Editing an antibody against a biotin/lipoyl-binding protein

Our target was a biotin/lipoyl-binding protein from a Dehalococcoidia bacterium. The site lay across strands and loops, including a proline-bearing loop and a turn with a lysine between two methionines. The binder was an antibody Fv. All the structures and binding effects described here were computed, and only experiments could confirm them.

Target sequence: MRTGGKDIVATEVITSPLPGKVLSVKVTAGQKVKEGDLLLTIEAMKMENEIVATTDGTVIEVMVSPETSVQIGDNLVSIEEA

Starting antibody: VH: QVQLVQSGAEVKKPGSSVKVSCKASGGSISDIILSWVRQAPGQGLEWMGWIYPGDDLTNYAQKFQGRVIITADESSNTAYMELNSLKSEDTAVYYCAKDKDYDEDEKTTNIGGELAIWGQGTMVTVSS VL: DIVLTQTPLSLPVSLGDQASISCRSSQSLRKSYFGNSLHWYLQKPGQSPKLLIYKVSNRFSGVPDRFSGSGSGTDFTLKISRVEAEDLGVYFCSQVGEGLYITFGAGTKLELK

Predicted complex (target, then binder):
Amino acid sequence: MRTGGKDIVATEVITSPLPGKVLSVKVTAGQKVKEGDLLLTIEAMKMENEIVATTDGTVIEVMVSPETSVQIGDNLVSIEEA
Amino acid sequence: QVQLVQSGAEVKKPGSSVKVSCKASGGSISDIILSWVRQAPGQGLEWMGWIYPGDDLTNYAQKFQGRVIITADESSNTAYMELNSLKSEDTAVYYCAKDKDYDEDEKTTNIGGELAIWGQGTMVTVSS
Amino acid sequence: DIVLTQTPLSLPVSLGDQASISCRSSQSLRKSYFGNSLHWYLQKPGQSPKLLIYKVSNRFSGVPDRFSGSGSGTDFTLKISRVEAEDLGVYFCSQVGEGLYITFGAGTKLELK
Repeated sequence: MRTGGKDIVATEVITSPLPGKVLSVKVTAGQKVKEGDLLLTIEAMKMENEIVATTDGTVIEVMVSPETSVQIGDNLVSIEEA
Repeated sequence: QVQLVQSGAEVKKPGSSVKVSCKASGGSISDIILSWVRQAPGQGLEWMGWIYPGDDLTNYAQKFQGRVIITADESSNTAYMELNSLKSEDTAVYYCAKDKDYDEDEKTTNIGGELAIWGQGTMVTVSS
Repeated sequence: DIVLTQTPLSLPVSLGDQASISCRSSQSLRKSYFGNSLHWYLQKPGQSPKLLIYKVSNRFSGVPDRFSGSGSGTDFTLKISRVEAEDLGVYFCSQVGEGLYITFGAGTKLELK
């Protein structure tokens, strides 16, 4: 039994670090991931950029699909931290 | 290999603007990510923003948002950094710098912001 | 905002000494999209900065093997196994964040005793 906020499940929102277009999505809601797992790829500045999980956890929502245009800071995937 | 040559030194009064040029040779400015970095006398390095002319994309450091404009002219292969409403604390050497080339055989390589090629710097002095 | 703290700010050496420069990040770089995109630059007197080490440990083209980088997370180190006169100057670490923003450490001046 824990006191205070240590029982609160944290959610991490992965955002686009670059302006571009989503090329592929490699995860679905409910999928368990580890830090470093590939989530999706974005074509930015004519290069394919891998977007990876920043924490262990479970994917809550995938907010983009292939061909979605994204800006810096747009939400991509949310993860419930393990 | 790309080379970057900048415009000459400038002396400016407070409240005015400066526009520093950065001419690329050995490659097209449309194919590069070009950053502007400044260094006040005796101080460290401060990133101001970048441009990717190929897609007409820019990003500015929050400190300079609203005062800095970074542009490029592809026909002259030249980028520009304009800083408005100059103050004495804007006295610095202004550098343009190009990101490192990546292996083009693999499109999954992340961009890492490695400033591999630098211009010679442009001294801007702001004095009353 | 990520702050890079370099130590020492001044490092007096004799030629032939081993030198070690620290860069500490206020937040772990391991979880950043750019990962451990911690880079090192050397600025010799009167010159523009030059890329030395990229992504923690990779020597840029033409950089001698006496330079090595290491670290992860928050703690990073640049080592020079045997200092030569051409190595004197100011060393900056940098990191890259969302939107390709770049922050620099304050610099470490490598100078003769």

Numbering runs sequentially along each chain. Antibody residues carry the label VH or VL, and unlabelled residues belong to the target.

At the outset, VH Ile33, VH Trp50, VH Tyr52 and VH Ile111 gathered around the target's Met45, while VL Tyr33, VL Phe34 and VL Glu98 lay against its Pro17. A script made each variant from the best design so far, which we will call the template.

1. With phenylalanine in place of VH Tyr52, predicted binding was about the same. The tyrosine had rested against Met45, and the phenylalanine kept that contact while also reaching Lys46. The two side chains differ only by a hydroxyl, so that group appeared dispensable. The edit was not carried forward.

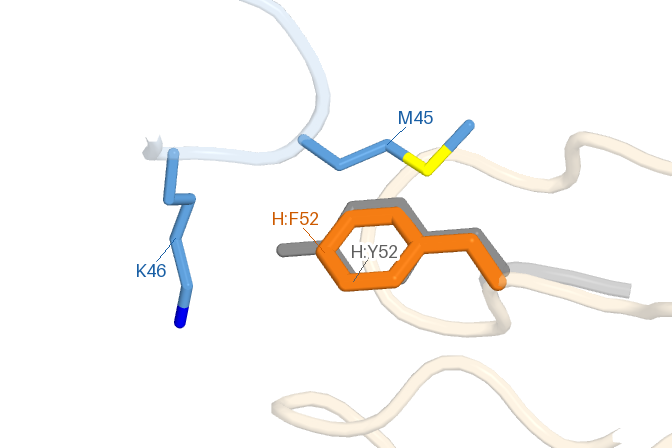
Phenylalanine in place of VH Tyr52 near Met45 and Lys46, with the old side chain gray, the new one orange and target residues blue. Only one of the repeated predictions is pictured each time, with dashes for its possible hydrogen bonds; the discussion ignores those that don't recur across predictions.

2. Leucine in place of VH Tyr52, together with valine in place of VH Leu57, was predicted to diminish binding. The original residues had touched Met45 and Pro19, respectively. Smaller hydrophobic side chains may have covered that surface less well, but the variant could not be placed reliably on the target, so its contacts were unknown.

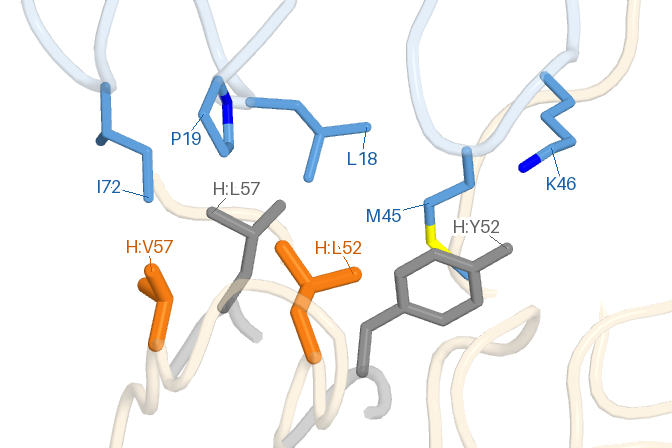
Leucine in place of VH Tyr52 and valine in place of VH Leu57, shown with Pro19, Met45 and Lys46.

3. Glutamine in place of VH Tyr52 and proline in place of VH Lys107 were predicted to destabilize the complex greatly. No trustworthy binding geometry emerged. Glutamine removed an aromatic neighbour of Met45. The lysine had made no lasting target contact, but proline restricts the backbone and could have reshaped the third VH loop. Either edit might have been responsible.

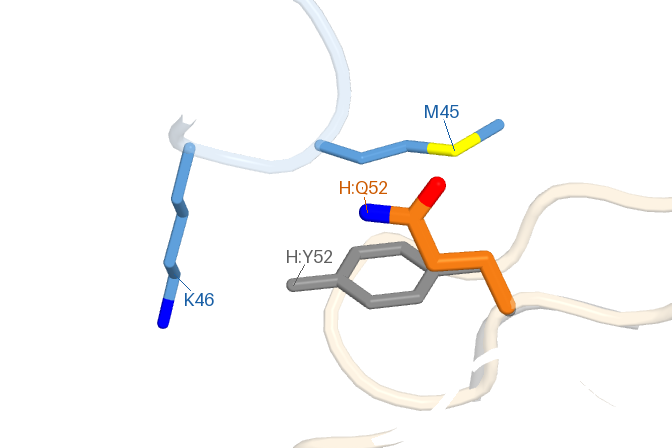
Glutamine in place of VH Tyr52, overlaid on the template's pose beside Met45 and Lys46.

4. With arginine in place of VH Tyr52 and aspartate in place of VH Leu57, predicted binding was far weaker. Both edits put charges where the template had met the nonpolar Met45 and Pro19. Burying a charge without a partner is costly, which offered a plausible explanation, although the variant's position was too uncertain to check it.

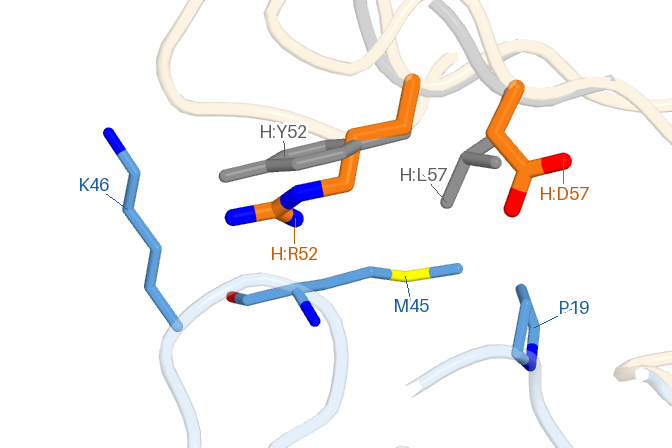
Arginine in place of VH Tyr52 and aspartate in place of VH Leu57, overlaid on the template's pose with Pro19, Met45 and Lys46.

5. Serine in place of VH Thr109 and arginine in place of VL Tyr101 were predicted to boost binding. The threonine had grazed Glu48 and Asn49, and the serine only brushed Met47 and Glu48. Neither residue at VL 101 consistently touched the target. Nearby, however, VH Asn110 settled against Asn49 and Glu50, and VH Ile111 reached Asn49. The benefit may therefore have come indirectly, through a better seated VH loop. Both edits entered the template.

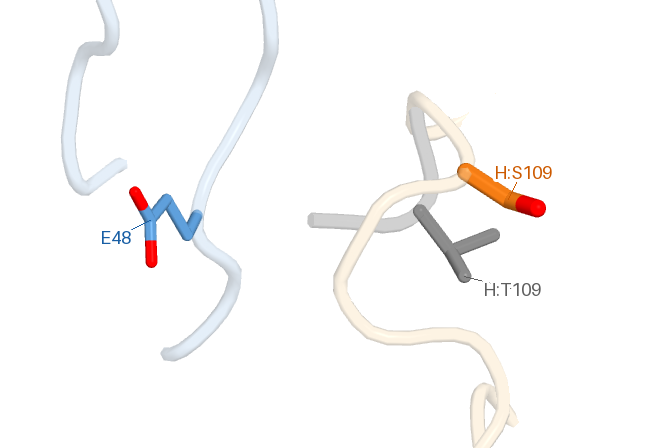
Serine in place of VH Thr109, shown with Glu48.

6. Phenylalanine in place of VH Tyr52, arginine in place of VL Phe34 and proline in place of VL Gly35 were together predicted to be harmful. VH Phe52 again touched Met45 and Lys46. The arginine traded the old ring's contacts with Pro17 and Leu18 for a hydrogen bond to Asn49, while the proline, like the glycine, had no regular target partner. VH Ile111 lost its hold on Met45 and Asn49. Since the VH edit had seemed harmless alone, suspicion fell on the VL pair.

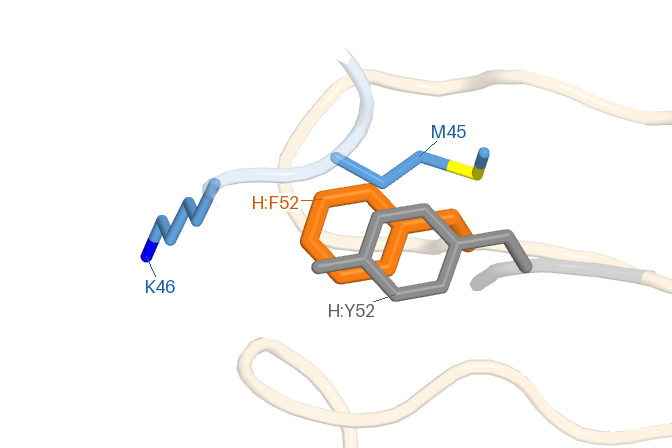
Phenylalanine in place of VH Tyr52, beside Met45 and Lys46.

7. With histidine in place of VL Arg30, arginine in place of VL Lys31 and serine in place of VL Tyr33, predicted binding was weaker. The histidine made fuller contact with Glu35, and the new arginine formed salt bridges with Glu12 and Glu81. But the serine merely skimmed the surface where tyrosine had leaned on Pro17, and VH Asn110 slipped off Asn49. Exposed salt bridges often contribute little, and these may not have repaid the lost packing.

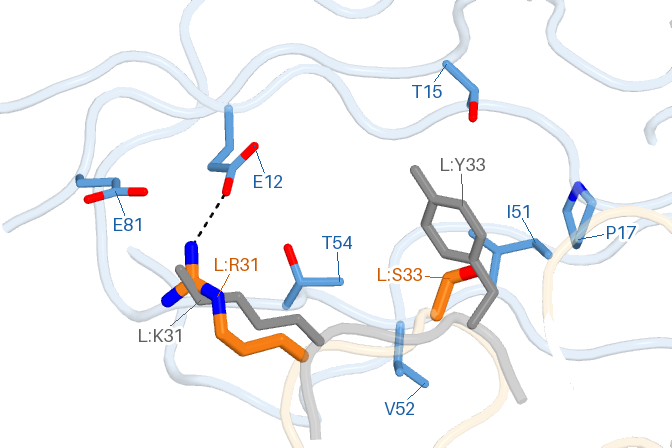
Serine in place of VL Tyr33 and arginine in place of VL Lys31, with target residues including Glu12, Pro17 and Glu81.

8. Phenylalanine in place of VH Asp31 was predicted to diminish binding. The aspartate had formed a salt bridge with Lys46, whereas the ring simply lay against that lysine. Because this edit stood alone, it gave fairly direct evidence that a complementary charge suited the position better than hydrophobic bulk.

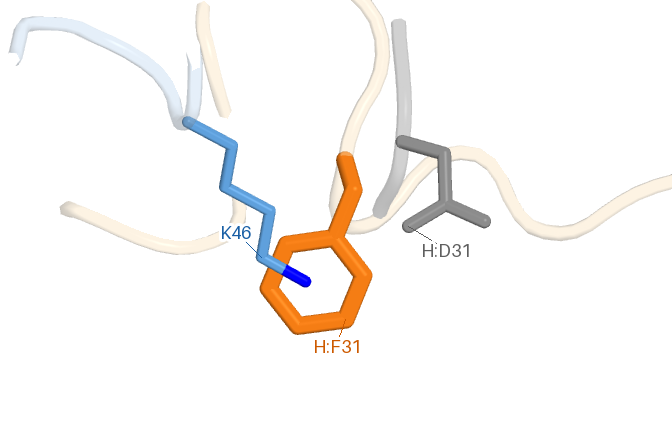
Phenylalanine in place of VH Asp31, next to Lys46.

9. Isoleucine in place of VH Thr108 and aspartate in place of VL Tyr33 were predicted to destabilize the complex. VH 108 had no persistent target contact before or after. The aspartate scarcely reached Pro17, and losses spread further: VH Asn110 left Glu50, VH Ile111 left Met45, and VL Glu98 lost its hydrogen bond to the Gly73 backbone. Aromatic rings stack well on proline, so this result and variant 7 both suggested a role for the tyrosine, though neither isolated it.

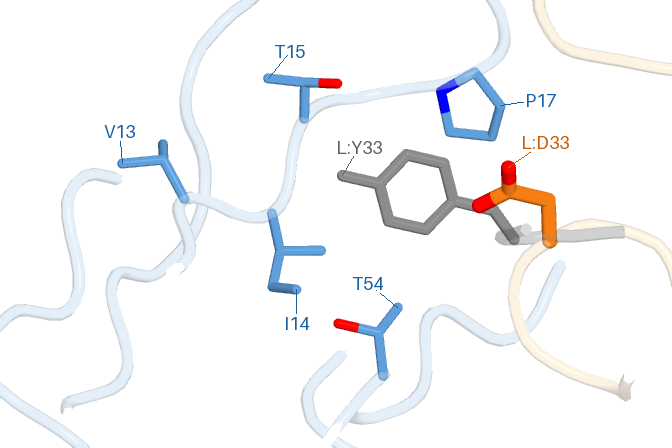
Aspartate in place of VL Tyr33, with target residues including Thr15, Pro17 and Thr54.

10. With alanine in place of VH Pro53 and arginine in place of VL Phe34, predicted binding was weaker. As in variant 6, the arginine hydrogen-bonded to Asn49 and gave up Pro17 and Leu18. Neither residue at VH 53 engaged the target. VH Lys107 gained contact with Met47, but VH Asn110 parted from Asn49 and Glu50, and VH Ile111 from Met45. The losses apparently outweighed the gains.

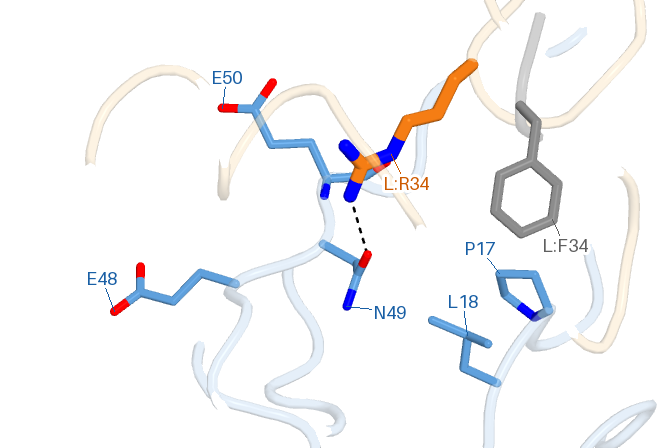
Arginine in place of VL Phe34, with target residues including Pro17, Leu18 and Asn49.

11. Methionine in place of VH Ile111, paired with leucine in place of VL Phe34, was predicted to be harmful. The methionine still touched Met45 and Met47 and kept the backbone hydrogen bond to Asn49, but no longer packed against that residue. The leucine fell away from Pro17 and Leu18. Among other shifts, VL Glu98 lost Pro17 and VL Leu100 lost Met45. Staying hydrophobic was seemingly not enough when the shapes changed.

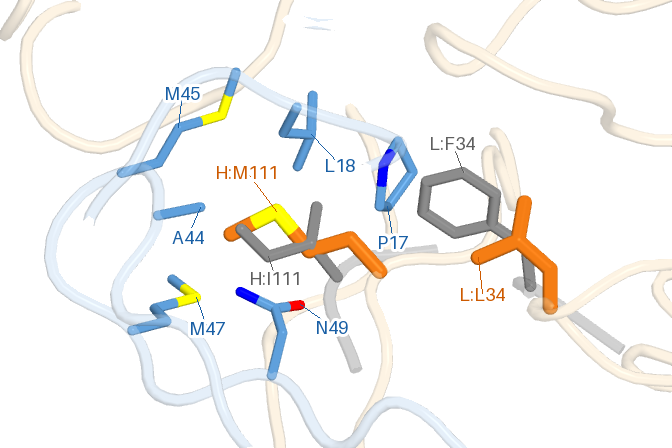
Methionine in place of VH Ile111 and leucine in place of VL Phe34, shown with Pro17, Leu18, Met45, Met47 and Asn49.

12. Glutamine in place of VH Tyr52 and asparagine in place of VL Arg30 were predicted to diminish binding sharply. Glutamine still touched Met45, and the asparagine surrendered only a glancing contact with Glu35, so the local contacts hardly explained the size of the effect. Elsewhere, VH Asn110 lost Glu50, VH Ile111 stopped packing against Asn49, and VL Leu100 lost Met45. Perhaps the aromatic ring had helped to seat the wider interface.

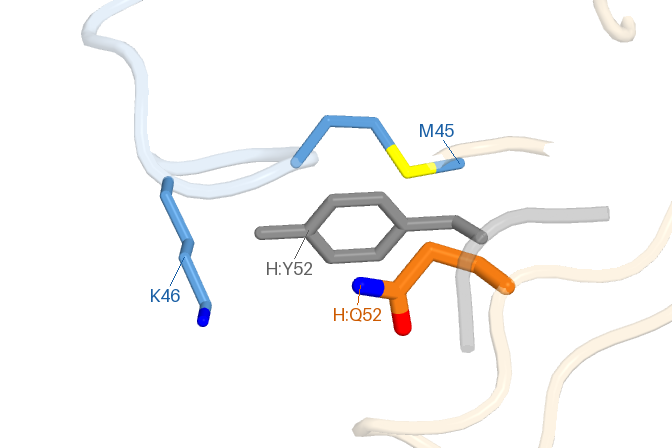
Glutamine in place of VH Tyr52, beside Met45 and Lys46.

13. Aspartate in place of VH Tyr102, aspartate in place of VL Glu98 and alanine in place of VL Gly99 were predicted to destabilize the complex. VH Asp102 still met Met47, but offered a charge to a nonpolar partner. The shorter VL Asp98 only grazed Pro17, losing Ile72 and the hydrogen bond to Gly73. The alanine preserved the backbone bond to Pro17 and added contact with Ile72, making the aspartates the likelier cause.

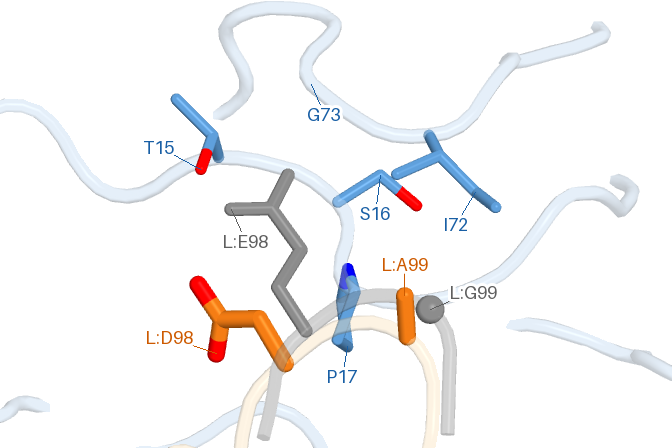
Aspartate in place of VL Glu98 and alanine in place of VL Gly99, shown with Pro17, Ile72 and Gly73.

14. With phenylalanine in place of VH Tyr52, arginine in place of VL Phe34 and glutamate in place of VL Asn36, predicted binding was stronger. This time the arginine exchanged Pro17 and Leu18 for packing along Glu50 and Val52, with a salt bridge to Glu50. VL Ser32 gained a backbone hydrogen bond with Val52. VH Phe52 touched Met45 and Lys46, and VH Leu57 reached Met45, although VH Asn110 lost contacts with Asn49 and Glu50. Neither residue at VL 36 held the target, but comparison with variants 6 and 10 suggested that glutamate might have helped redirect the arginine's loop. All three edits joined the template.

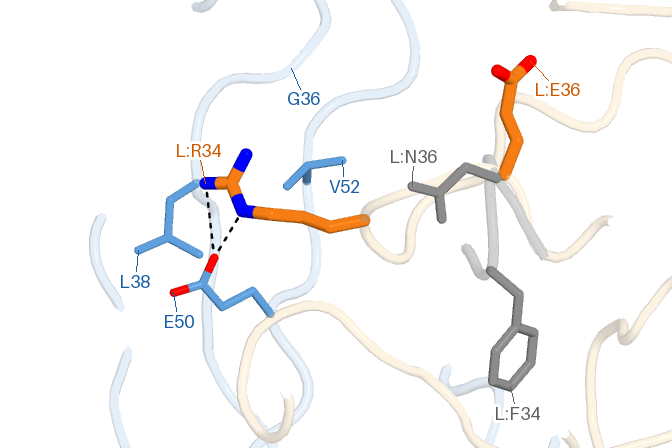
Arginine in place of VL Phe34 and glutamate in place of VL Asn36, with the old binder overlaid on the new pose near the target's Gly36, Leu38, Glu50 and Val52.

15. Alanine in place of VL Val96 was predicted to be helpful. Neither side chain made sustained contact with the target, so the contacts did not explain the result. A smaller residue may have eased packing within the antibody. The edit was kept.

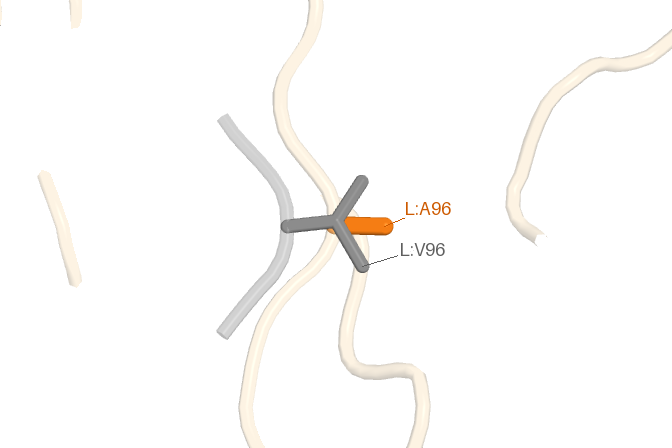
Alanine in place of VL Val96, with no target residue close enough to be drawn.

Variant 15 was the best design overall, with predicted binding far stronger than at the start and a confidently modelled interface. It carried VH Phe52, VH Ser109, VL Arg34, VL Glu36, VL Ala96 and VL Arg101.

Final antibody: VH: QVQLVQSGAEVKKPGSSVKVSCKASGGSISDIILSWVRQAPGQGLEWMGWIFPGDDLTNYAQKFQGRVIITADESSNTAYMELNSLKSEDTAVYYCAKDKDYDEDEKTSNIGGELAIWGQGTMVTVSS VL: DIVLTQTPLSLPVSLGDQASISCRSSQSLRKSYRGESLHWYLQKPGQSPKLLIYKVSNRFSGVPDRFSGSGSGTDFTLKISRVEAEDLGVYFCSQAGEGLRITFGAGTKLELK

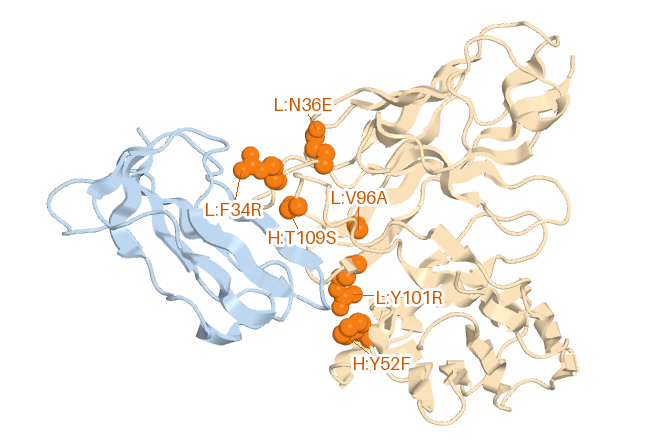
The whole final complex, with the target pale blue, the antibody pale orange and side chains that differ from the start as orange spheres.

So what did this target want? Around Met45 and Met47, the predictions favored hydrophobic and aromatic side chains, supplied by VH Ile33, VH Trp50, VH Leu57, VH Tyr102 and either ring at VH 52. Lys46 was suited by an acid at VH 31. Around Pro17, they favored an aromatic at VL 33, the reach of glutamate at VL 98 and a backbone hydrogen bond from VL 99, joined in the final model by VH Ile111. The strand from Glu48 to Val52 took backbone hydrogen bonds from VH Asn110, VL Ser32 and VL Arg34. That arginine was favored only in designs where it also paired with Glu50; otherwise, the template with phenylalanine fared better.

The predictions argued against giving up the rings at VH 52 or VL 33, replacing the acid facing Lys46 with a hydrophobic ring, or setting charges against the nonpolar patches, although most of that evidence came from combined edits. They also favored attention to loop residues with little or no target contact, such as the small alanine at VL 96.